Editing a nanobody against SAGA-associated factor 29

Our starting design is a nanobody, a single antibody domain, modelled against SAGA-associated factor 29 from Pancrustacea. Every structure and outcome here is a computed prediction, unverified by measurement. Residues are numbered sequentially along each chain, without an antibody numbering scheme.

Target: MQLHTAAVNDMVACLVRGSEGEDNWILAEVVSYNPATNKYEVDDIDEEQKERHTLSRRRVYPLPLMRANPEVNPEALYPKGSIVMALYPQTTCFYKAVINRLPTLATEEYEVLFEDPTYADGYSPPLMVAQRYVIQIKDVSKKK

Starting design: EVQLVESGGGLVQAGGSLRLSCVASGIILRDRVLAWYRQPPGNERDWVATINLDSAVYADSVKGRFTVSRDNAKNTLYLQMNSLEPEDTATYYCWDILAKIWGQGTLVTVSS

The nanobody sits mostly on target loops. Its CDR3 meets Y88, P125 and the stretch from D116 to Y119, while CDR2 reaches Q90 and the strand residues E111 and M128. Framework W47 rests on the target's P125 and P126. Each mutant is made from the best design so far, the incumbent, and compared with it.

Problem: The binder's L53, in CDR2, only grazes the target's Q90. Should we expect L53G to leave binding intact, or change it?

Solution: Leave it about intact, the model predicts, so the incumbent stays. G53 has no lasting contact. Target Q90 trades its hydrogen bond with binder N52 for one with the D31 backbone, and CDR3 contacts shift. The leucine probably contributes little.

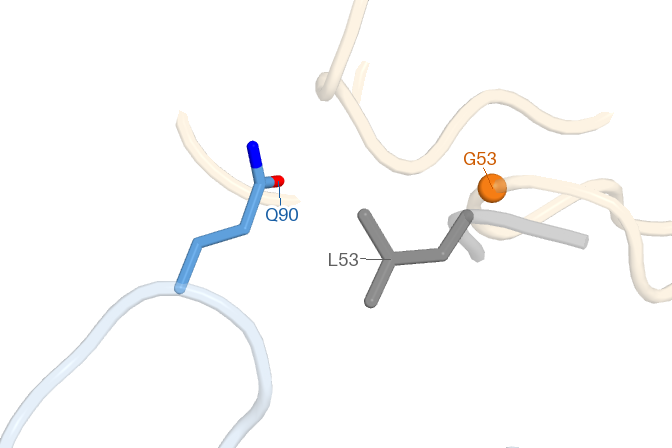
L53G beside target Q90, with the old side chain gray, the new one orange and target residues blue. Each close-up shows one of several predicted models, with close polar atoms joined by dashes; the discussion ignores those that don't recur across predictions.

Problem: The binder's D31, in CDR1, also brushes target Q90. Is D31K predicted to bind worse than the incumbent?

Solution: Yes, far worse, and the model cannot place it confidently. A positive charge may be unwelcome here, though the aspartate's faint contact offers little explanation.

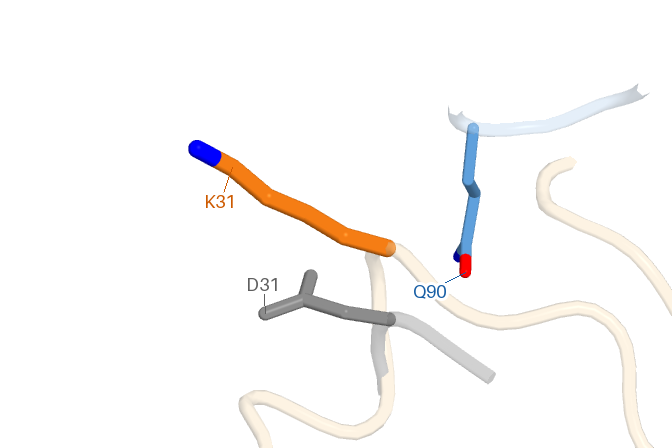
D31K beside target Q90.

Problem: The binder's N52, in CDR2, hydrogen bonds to target Q90. Should N52A be considered a downgrade?

Solution: Yes, a large predicted downgrade, with no reliable pose. Alanine lacks the bonding amide. Since L53G loses that bond harmlessly, the asparagine may also help shape CDR2.

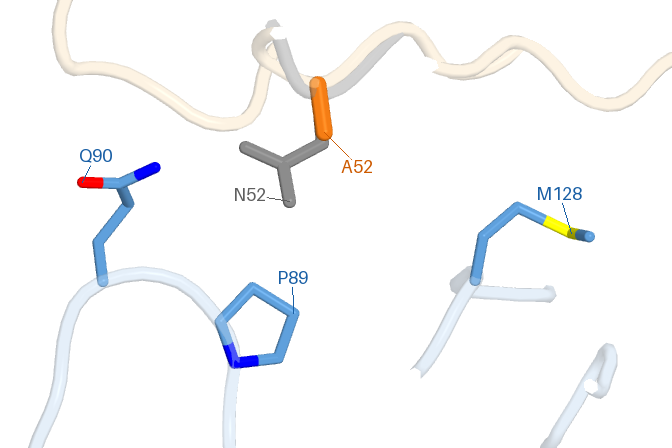
N52A overlaid on the incumbent's pose, with target P89, Q90 and M128.

Problem: The binder's I97, in CDR3, lies against target P125. Is predicted binding enhanced by I97D?

Solution: No, greatly diminished, and the docking becomes uncertain. Aspartate probably pays to shed its water beside a proline ring that offers no polar partner.

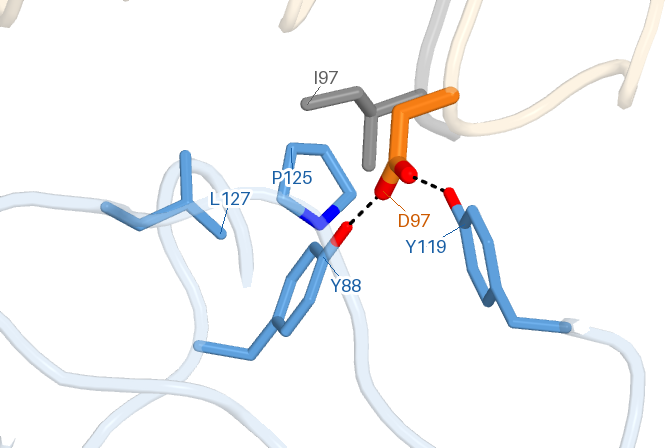
I97D among target Y88, Y119, P125 and L127.

Problem: What happens to binding if we go with I97F, putting an aromatic ring where the binder's isoleucine meets target P125?

Solution: Predicted binding gets much weaker, and no convincing complex emerges. Being hydrophobic seems insufficient, and the rigid ring is likely too bulky or the wrong shape.

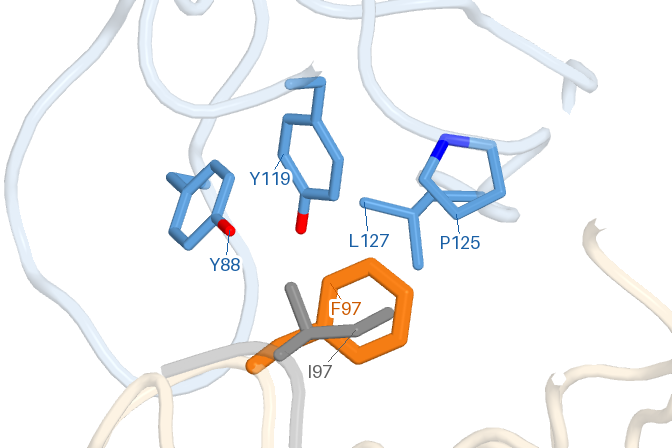
I97F among target Y88, Y119, P125 and L127.

Problem: The binder's T50, in CDR2, lightly touches target P125, P126 and L127. Should we expect T50L to change binding?

Solution: Yes, much for the worse in the model, which finds no dependable pose. Leucine is larger and has no hydroxyl, so it may crowd a spot suited to a small polar residue.

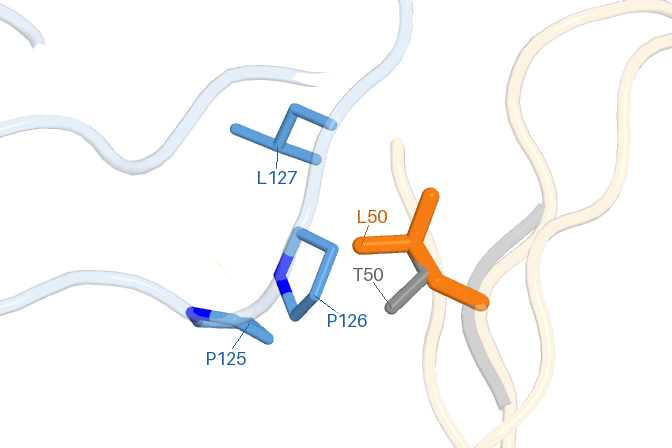
T50L overlaid on the incumbent's pose, with target P125, P126 and L127.

Problem: I97K replaces the binder's isoleucine against target P125 with lysine. Is this mutant worse at binding than the incumbent?

Solution: Yes, it is predicted to be far worse, with its placement unresolved. Both charges have now fared badly here, suggesting a nonpolar niche.

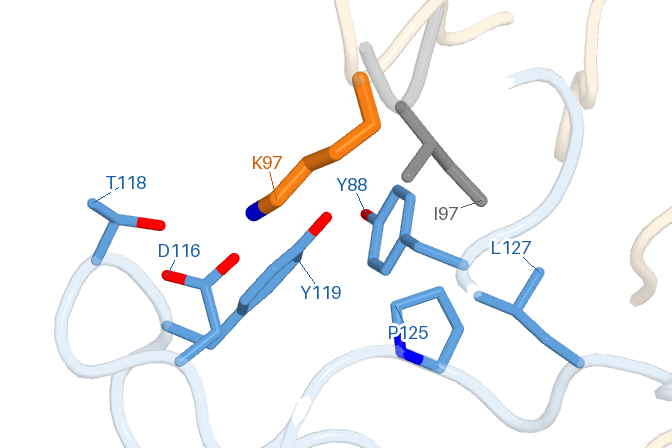
I97K overlaid on the incumbent's pose, with target Y88, D116, T118, Y119, P125 and L127.

Problem: D31L puts leucine where the binder's aspartate skims target Q90. Is it a downgrade?

Solution: No, essentially a lateral move in the prediction, and the incumbent stays. L31 still only skims Q90, while binder I97 picks up target Y88. The negative charge looks dispensable.

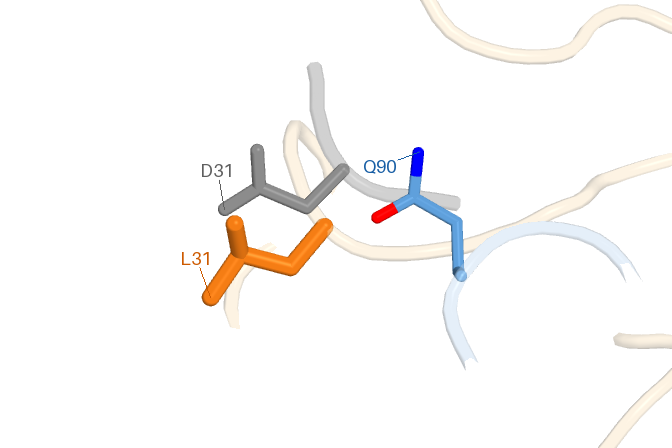
D31L beside target Q90.

Problem: The binder's V57, in CDR2, nestles against target E111, P126 and M128. Does V57Q enhance binding?

Solution: No, predicted binding is sharply diminished, with no trustworthy pose. A longer, polar side chain probably fits poorly where compact valine meets proline and methionine.

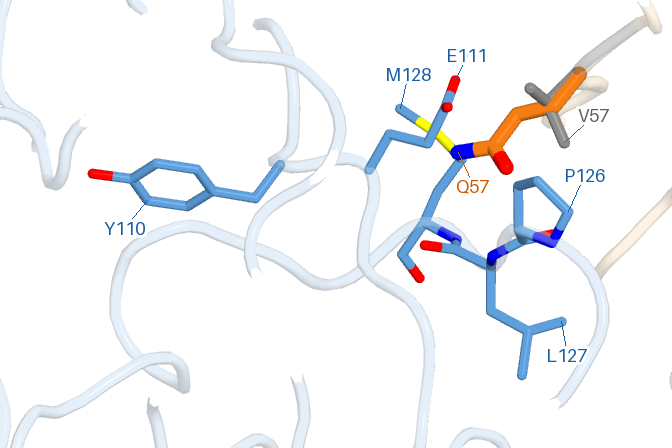
V57Q overlaid on the incumbent's pose, with target Y110, E111, P126, L127 and M128.

Problem: The binder's W95, in CDR3, leans on target Y119 and hydrogen bonds to it. What happens if we go with W95Y?

Solution: Predicted binding improves, and this mutant becomes the incumbent. Y95 keeps both interactions with Y119, and binder T50 gains a hydrogen bond to the target's P126 backbone. The smaller ring may let the surfaces settle together more closely.

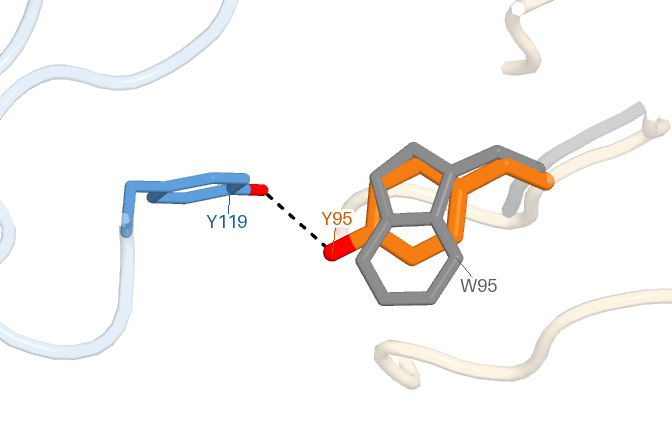
W95Y beside target Y119.

Problem: With W95Y carried forward, the binder's D31 still grazes target Q90. Should we expect D31N to leave binding intact?

Solution: No, the model says it changes for the worse. The backbones of binder N31 and V33 hydrogen bond to Q90, while N52 lets go of it. That trade may be unfavorable, but L53G tolerates a similar one, so the cause is unclear.

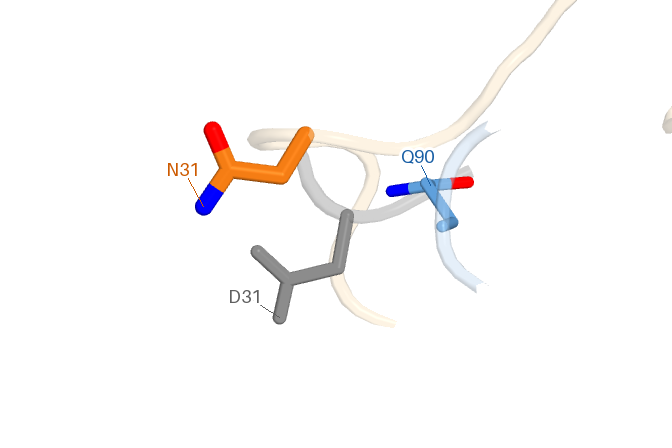
D31N beside target Q90.

Problem: The binder's R32, in CDR1, has no persistent contact with the target. Is R32Q worse at binding than the incumbent?

Solution: No, it is predicted to be better, and W95Y/R32Q becomes the incumbent. Q32 stays clear of the target too. Binder I97 gains contact with target Y88, but that also happens in neutral mutants. The benefit may be indirect, through loop shape or reduced positive charge.

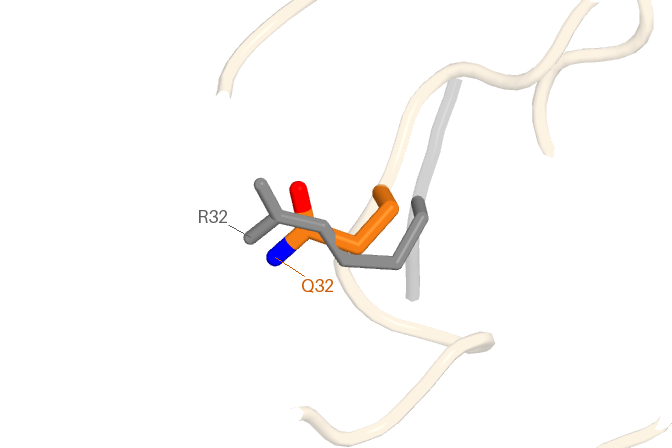
R32Q, with no target residue close enough to draw.

Problem: The binder's I97 now rests on target Y88 and P125. Should I97L be considered a downgrade?

Solution: No, the model calls it a lateral move, and we keep isoleucine. L97 holds P125 and exchanges Y88 for L127. Unlike the aromatic and charged replacements, leucine preserves size and nonpolar character, which is probably what matters.

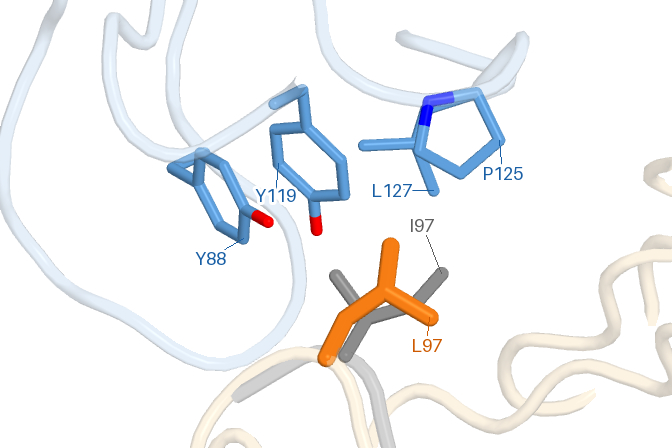
I97L among target Y88, Y119, P125 and L127.

Problem: The binder's D31 remains in glancing contact with target Q90. Does D31K enhance binding on the W95Y/R32Q background?

Solution: No, predicted binding is again greatly diminished. K31 merely brushes Q90, and binder N52 adds contact with target P89, neither of which explains the drop. Given leucine's neutral result, the added positive charge is a plausible suspect.

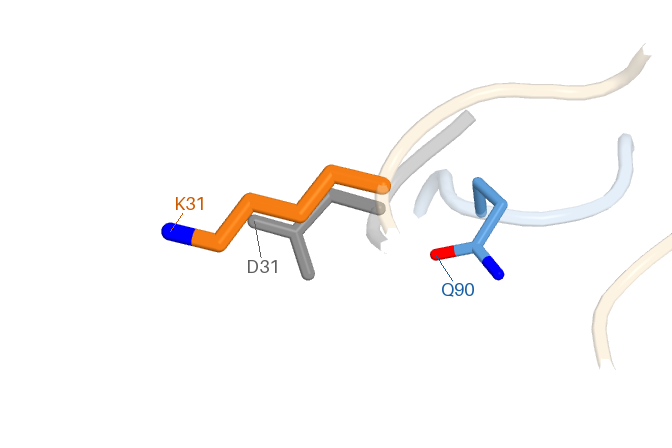
D31K beside target Q90.

Problem: The binder's V33, in CDR1, sits against target P89 and Q90. What happens if we go with V33Y?

Solution: Binding is predicted to get much weaker. Y33 keeps those contacts and reaches target L127, as does binder I97, while the D31 backbone bonds to Q90. But binder Y37 leaves P125, N52 loses its bond to Q90, and D60 loses its salt bridge with target R101. The large ring probably wedges the partners out of alignment.

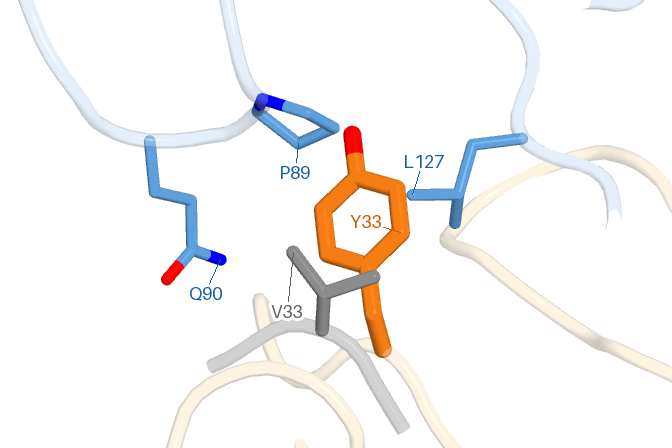
V33Y with target P89, Q90 and L127.

Problem: The binder's N52 hydrogen bonds to target Q90 in the incumbent. Should we expect N52Y to change binding?

Solution: Yes, for the worse by a wide predicted margin, with no settled pose. Tyrosine can hydrogen bond, but at a much longer reach. Together with the alanine result, this suggests that asparagine's size and polarity both matter.

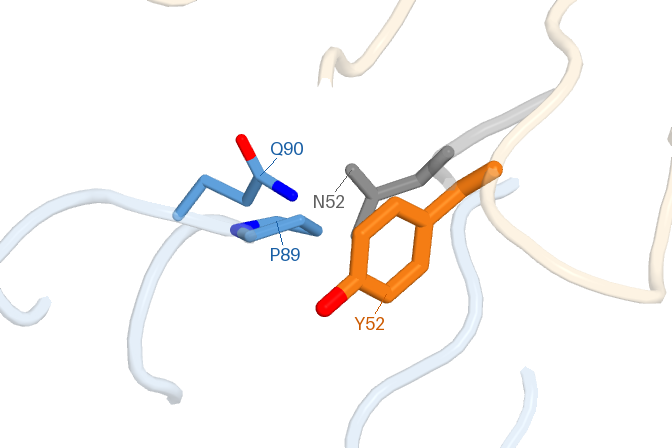
N52Y with target P89 and Q90.

The best design overall is W95Y/R32Q. It is predicted to bind far better than the starting design, although confidence in its interface is only moderate.

Final design: EVQLVESGGGLVQAGGSLRLSCVASGIILRDQVLAWYRQPPGNERDWVATINLDSAVYADSVKGRFTVSRDNAKNTLYLQMNSLEPEDTATYYCYDILAKIWGQGTLVTVSS

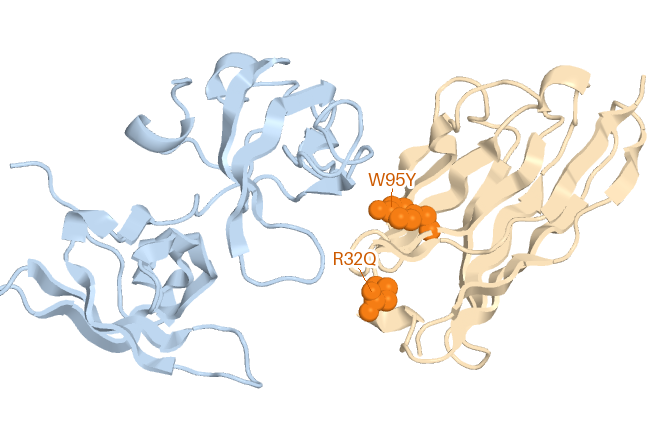
The whole final complex, with the target pale blue, the binder pale orange and the side chains changed from the start as orange spheres.

So what does this target want? The predictions favor compact nonpolar side chains on its hydrophobic patches: binder V33 against target P89 and Q90, V57 against M128, and isoleucine or leucine at 97 against P125. They favor small polar residues nearby, with T50 bonding to the target's P126 backbone and N52 to Q90. Tyrosine is preferred to tryptophan at binder position 95, facing target Y119, and glutamine to arginine at 32, away from direct contact.

Other modelled contacts go untested. Binder Y37 and W47 cover target P125, with W47 also on P126, and L98 meets Y88 and Q90. Binder D60 pairs with target R101, while K100 pairs with D116 and hydrogen bonds to T118. Binder K63 remains near the like-charged R101.

On the binder, the predictions argue against aromatic bulk at 33, 52 and 97, either charge at 97, leucine at 50, alanine at 52, glutamine at 57, and lysine or asparagine at 31. Position 53 tolerates glycine and 31 tolerates leucine, but across the central contacts the model favors a close match in size and polarity.